# Substitutions in a minibinder against a STAS domain protein

Our target was a STAS domain-containing protein from Nitrosomonadales.

Target sequence: MMKDMILRDGNRLIVSGAVTIENVVKLTELGSAMLNQEDWVIDMQQVTEVDSSAVSMLLEWQRRAHRQNGQIQFANLPEALKSLAQLYGVSELIPMG

Starting minibinder: SREEAAERVREIVEEGLEEGKSPREIAEEILEYAKEQGYPSLLAQIFLLPPFPGPERKEVFLVLDEILEEQQ

The predicted pose of the binder on its target:
Amino acid sequence: MMKDMILRDGNRLIVSGAVTIENVVKLTELGSAMLNQEDWVIDMQQVTEVDSSAVSMLLEWQRRAHRQNGQIQFANLPEALKSLAQLYGVSELIPMG
Amino acid sequence: SREEAAERVREIVEEGLEEGKSPREIAEEILEYAKEQGYPSLLAQIFLLPPFPGPERKEVFLVLDEILEEQQ
């Protein structure tokens, strides 16, 4: 069930479903295990629900990409998540394509 | 429990601000608490994300993010 929430398509991870405090730690770990190349696109078009914990997920994946000398882009971020990133002043740290 | 950890993080911030600690000192204390409890540092950062926009917590959050980036 959890492993169906992130699907890999080449250098693209497709995130689906809810990203909330209830699942964010495990979901972050799952995606981190898939980030095995330098450059990634995280496609969030199929995310249906977020809370503020999702901001930390994006930041952790960003930090992992930097440790691997790579880059990560976040595509189709839900508007609620963009607003949360702005609230915490981290929009500049989250590269959006 | 996560609720107890979240409350402790809030207390660390509140007590540190009352004592005049810098945001960096507070962030480091939160990370040390997380290590002592066996929590991943991601969870410590998440506990700084309350539903309210407090300028002091926001500053601690940003400094904690910088520390995590430095540690690689």

Every structure and outcome here was predicted, and none was measured.

## Round 1: F61->T, D65->L

We begin on binder helix 4, where F61 rested against target L59 and D65 formed a salt bridge with target R63. The variant came out behind in the prediction. It could not be placed reliably, so we can only suspect that losing the ring, the charge or both mattered.

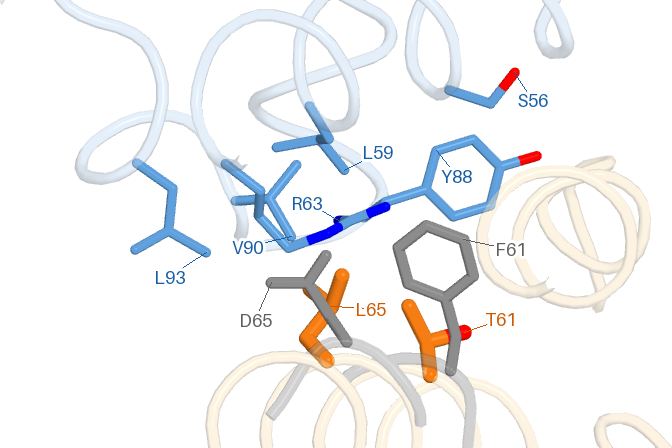
F61->T and D65->L near target L59 and R63, with old side chains gray, new ones orange and target residues blue. Only one of the repeated predictions is pictured each time, with dashes for its possible hydrogen bonds; the discussion ignores those that don't recur across predictions.

## Round 2: L42->Y, E59->K

On binder helix 3, L42 touched target V25, T28 and S56; E59, on helix 4, had no lasting contact. This pair came out ahead and was kept. Y42 lay against target T28, E29 and E60, hydrogen-bonding to E29 and, through its backbone, to S56. Binder K59 remained unengaged, so the likelier contributor was tyrosine, whose hydroxyl suits a partly polar surface.

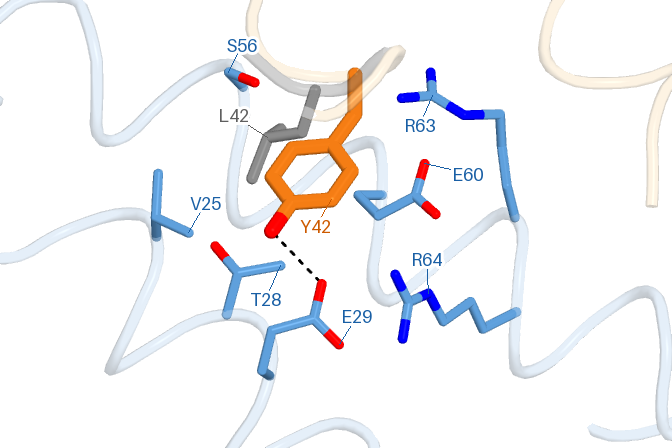
L42->Y among target V25, T28, E29, S56 and E60.

## Round 3: Y42->L, K58->R, D65->N

Here Y42, the partner of target E29, reverted to leucine. On helix 4, K58 had touched target Y88 and D65 had paired with target R63. The prediction put this behind the best design so far. L42 resumed its old contacts, R58 stayed against Y88, and N65 hydrogen-bonded to R63. Giving up the E29 bond and the charge pair plausibly hurt.

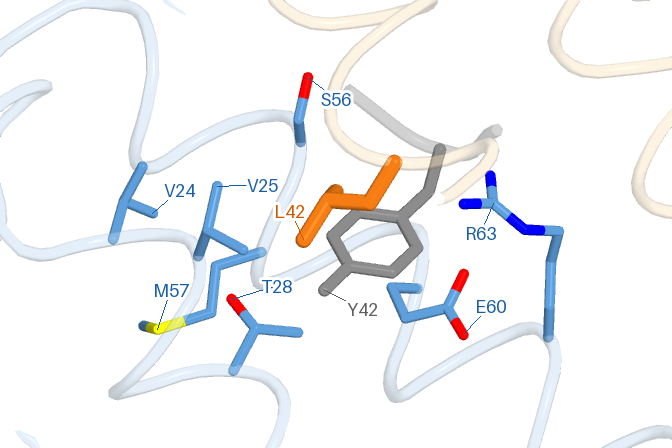
Y42->L beside target V25, T28 and S56.

## Round 4: Y42->R, D65->W

Again the binder's partners for target E29 and R63 changed together. The result came out far behind, with no dependable placement. Arginine might seem suited to an acidic patch, but it arrived alongside a bulky tryptophan that could not form aspartate's salt bridge, and we cannot separate their effects.

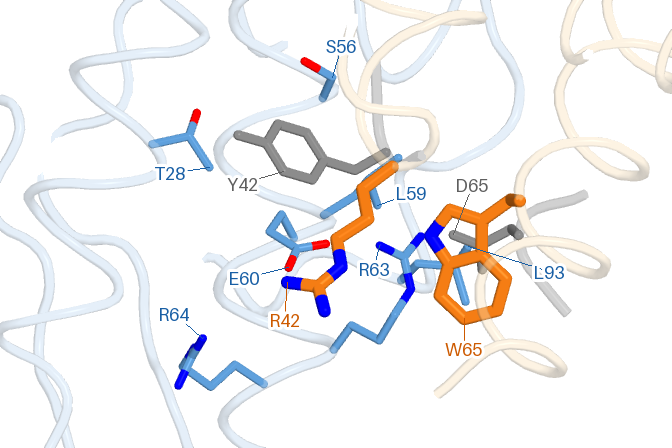
Y42->R and D65->W near target T28, E60 and R63.

## Round 5: Y42->F, L68->K

Phenylalanine removed the hydroxyl from Y42, near target E29, while lysine replaced a helix 4 leucine lying against target R63. This variant fell far behind, and its position on the target was uncertain. The missing hydroxyl and a positive charge near R63 were both possible causes.

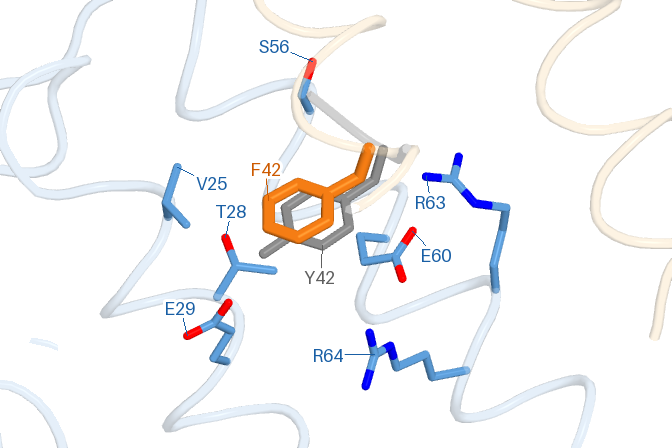
Y42->F beside target T28, E29 and E60.

## Round 6: D65->L, L68->K

Both original residues met target R63, D65 by charge and L68 by packing. The pair came out far behind in the prediction, without a trustworthy complex. Removing an acid and adding a base beside an arginine may have turned attraction into repulsion.

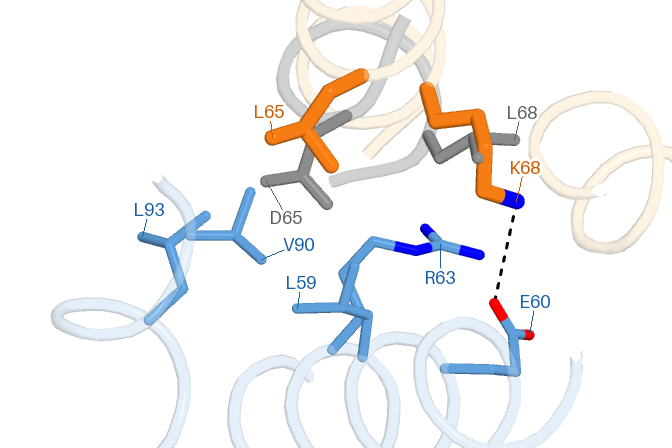
D65->L and L68->K around target L59, E60 and R63.

## Round 7: P50->W, P53->V, L68->E

Now consider the binder's loop, where the backbone of P50 hydrogen-bonded to target Y88 and P53 leaned on it. Both changed, along with L68 beside target R63. The trio came out behind. W50 only grazed Y88, V53 lost steady contact, and E68 still met R63 but approached target E60. Binder Q45 also lost its bond to R63. Repulsion between acids or a looser loop could explain the setback.

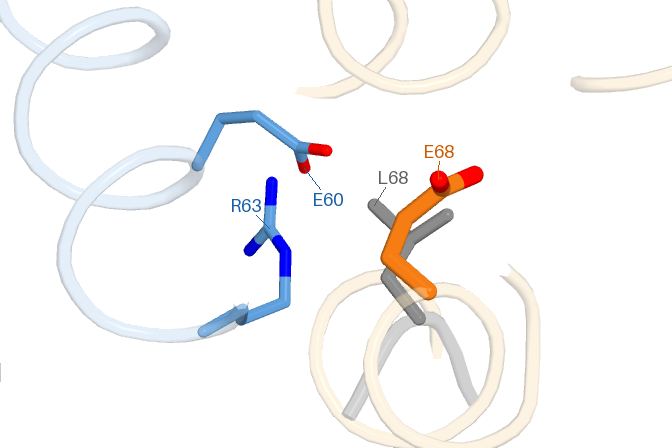
L68->E near target E60 and R63.

## Round 8: R2->T, P53->M, D65->V

On helix 1, R2 touched target I21 and hydrogen-bonded to target S52; P53 and D65 met target Y88 and R63, respectively. In the prediction, this combination finished behind. M53 retained Y88, but T2 disengaged and V65 merely brushed nearby hydrophobic residues. Binder E69 took over the salt bridge with R63, apparently without offsetting the losses.

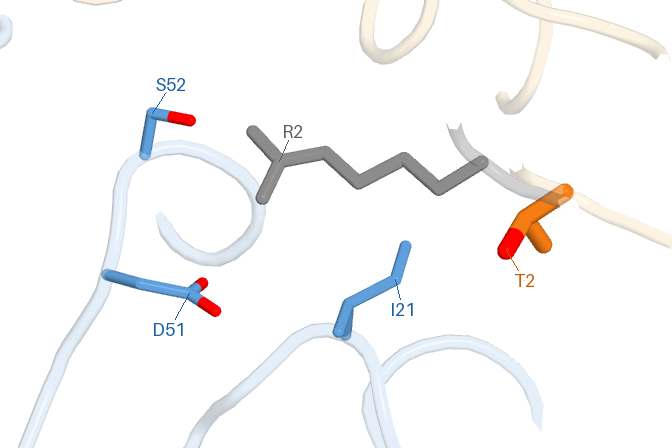
R2->T beside target I21, D51 and S52.

## Round 9: R2->I, Y42->L

Aliphatic side chains replaced R2, beside target I21 and S52, and Y42, bonded to target E29. The design came out far behind. I2 found no steady partner, and L42 returned to target V25, T28 and S56. Losing polar contacts on two helices at once probably contributed.

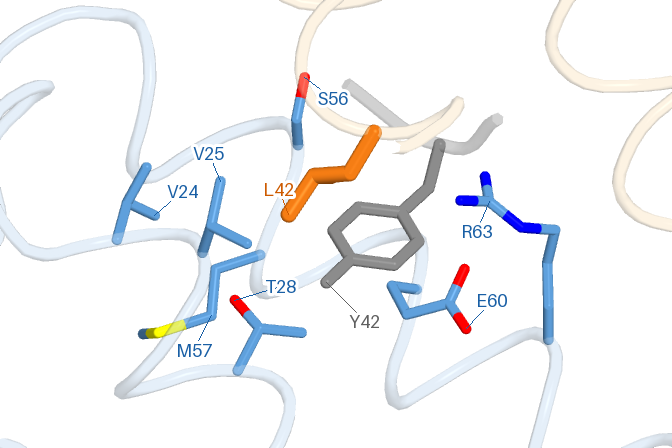
Y42->L among target V25, T28, S56 and E60.

## Round 10: L43->H, D65->K

L43, on helix 3, touched target V25, while D65 paired with target R63. These substitutions landed behind the best design so far. H43 kept V25, and K65 reached target L59 and V90 and paired with target E92. That new salt bridge may have been a poor trade, although histidine could also have carried a cost.

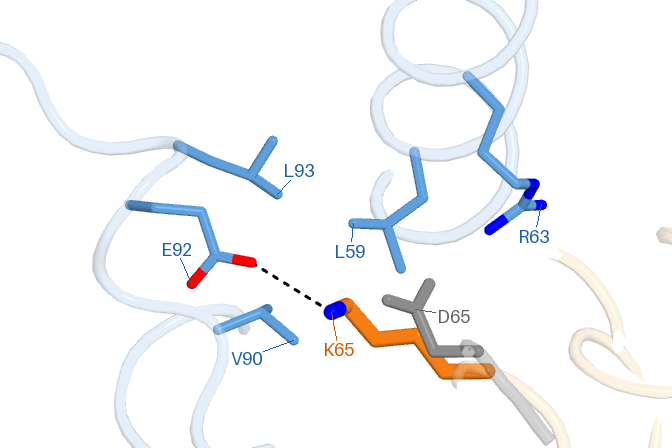
D65->K near target L59, R63, V90 and E92.

## Round 11: Y42->R, L49->F, L68->K

Loop residue L49 sat against target S52, V55 and Y88; Y42 and L68 met target E29 and R63. The prediction left this variant far behind, with no reliable contacts to interpret. Every variant containing K68 had fared this way, suggesting a charge conflict, though that substitution was never tested alone.

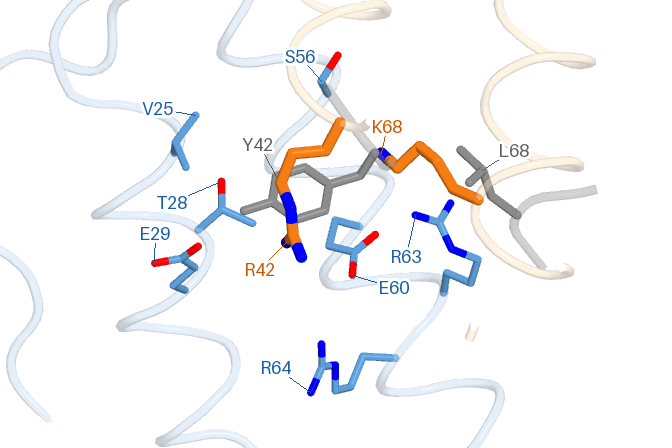
Y42->R and L68->K near target E29, E60 and R63.

## Round 12: K58->I, E69->P, Q71->L

K58 touched target Y88, E69 met target R63 and hydrogen-bonded to target H66, and Q71, in the tail, skimmed target R67. Together the substitutions came out far behind. No convincing complex emerged, but proline lacks a backbone amide hydrogen and may have disrupted the end of helix 4.

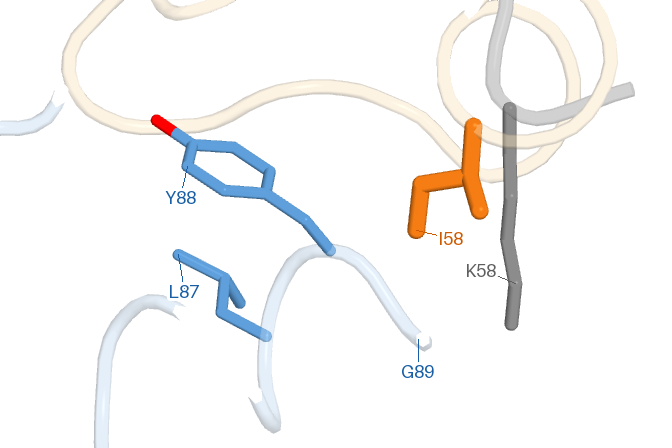
K58->I beside target L87, Y88 and G89.

## Round 13: I46->V, D65->E

I46, on helix 3 against target S53 and S56, lost a carbon, while D65, paired with target R63, gained one. This design came out ahead, and both substitutions were carried forward. V46 settled against target V55 and Y88, and E65 kept the salt bridge. Binder Y39 and F47 gained target I21, although Y42 lost its bond to target E29. The altered lengths may have let helix 3 sit differently.

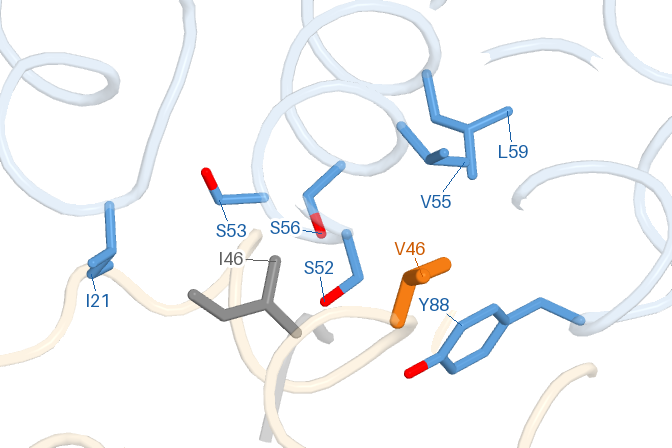
I46->V among target S53, V55, S56 and Y88.

## Round 14: V46->L, P51->M

V46 contacted target V55 and Y88, and loop residue P51 lay against target L87 and Y88. Replacing them put the design behind in the prediction. L46 shifted to target S52 and S53, M51 disengaged, and binder Y39 and F47 lost target I21. The previous round's fit seemed to unravel, even though Y42 regained its bond.

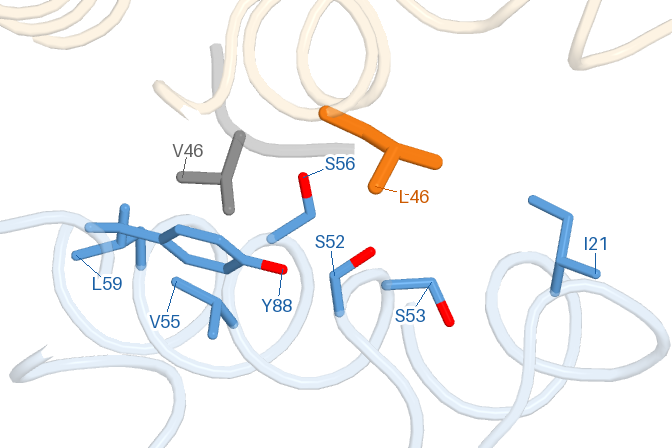
V46->L near target S52, S53, V55 and Y88.

## Round 15: L49->V, K58->R, L62->E

By now L49 only brushed target Y88, and K58 and L62 on helix 4 had no steady partners. The variant came out ahead and became the best design so far. R58 hydrogen-bonded to the backbone of Y88, while V49 stayed marginal and E62 unengaged. Elsewhere, R2 gained contact with target D51, and Y42 bonded again to target E29 and S56. Arginine's reach may have helped, but it was not isolated and had also appeared in round 3's setback.

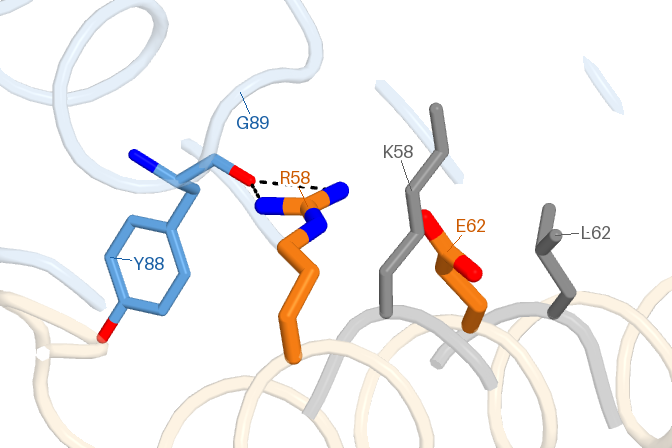
K58->R and L62->E with target Y88 and G89.

## Round 16: R2->Y, V46->F

R2 touched target I21 and formed a salt bridge with target D51; V46 nestled among target S52, V55, S56 and Y88. The aromatic pair came out behind. Y2 retained only I21, and although F46 reached target L59, binder Y42, Q45 and F47 each lost an interaction. The missing charge or crowding by the larger ring was a plausible cause.

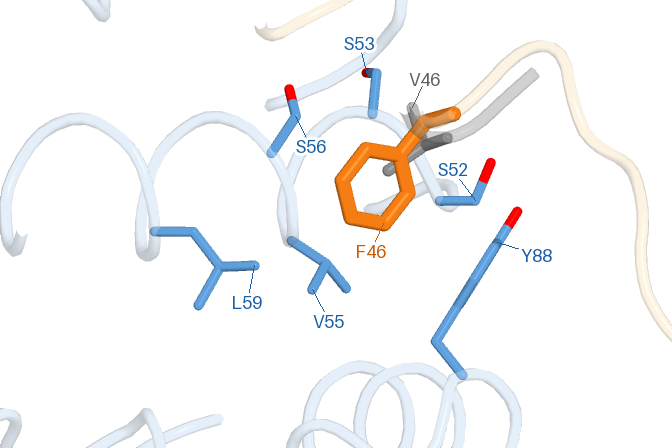
V46->F among target V55, S56, L59 and Y88.

## The final design and what the predictions favored

The overall best came from round 15 and carried L42->Y, I46->V, L49->V, K58->R, E59->K, L62->E and D65->E. It came out far ahead of the start, with a confidently predicted interface.

Final minibinder: SREEAAERVREIVEEGLEEGKSPREIAEEILEYAKEQGYPSYLAQVFLVPPFPGPERRKVFEVLEEILEEQQ

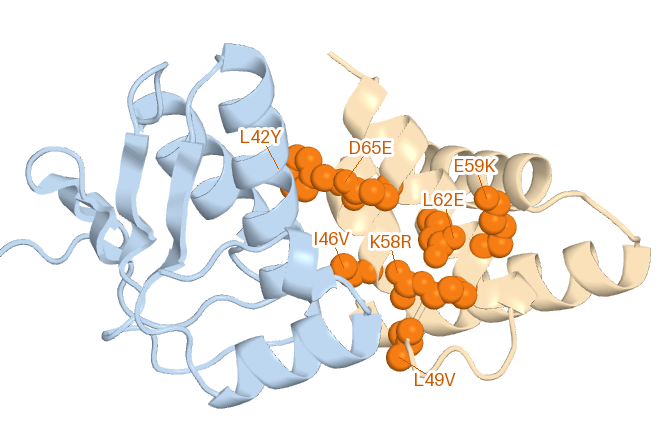
The final complex, with the target pale blue, the binder pale orange and side chains that differ from the start as orange spheres.

So what did this target want? On binder helix 3, the predictions favored tyrosine at 42 beside target E29, a compact valine at 46 against target V55 and Y88, and hydrophobic residues at 43 and 47 over target I21. On helix 4, they favored an acid at 65 and leucine at 68, both facing target R63. Arginine at 2 paired with target D51, while arginine at 58 joined binder P50, F52 and F61 around target Y88.

The predictions argued against larger side chains at binder position 46, a charge at 68, losing the acid at 65, replacing R2, Y42 or the loop prolines, and putting proline into helix 4. Because substitutions always came in groups, each of these preferences remained an inference.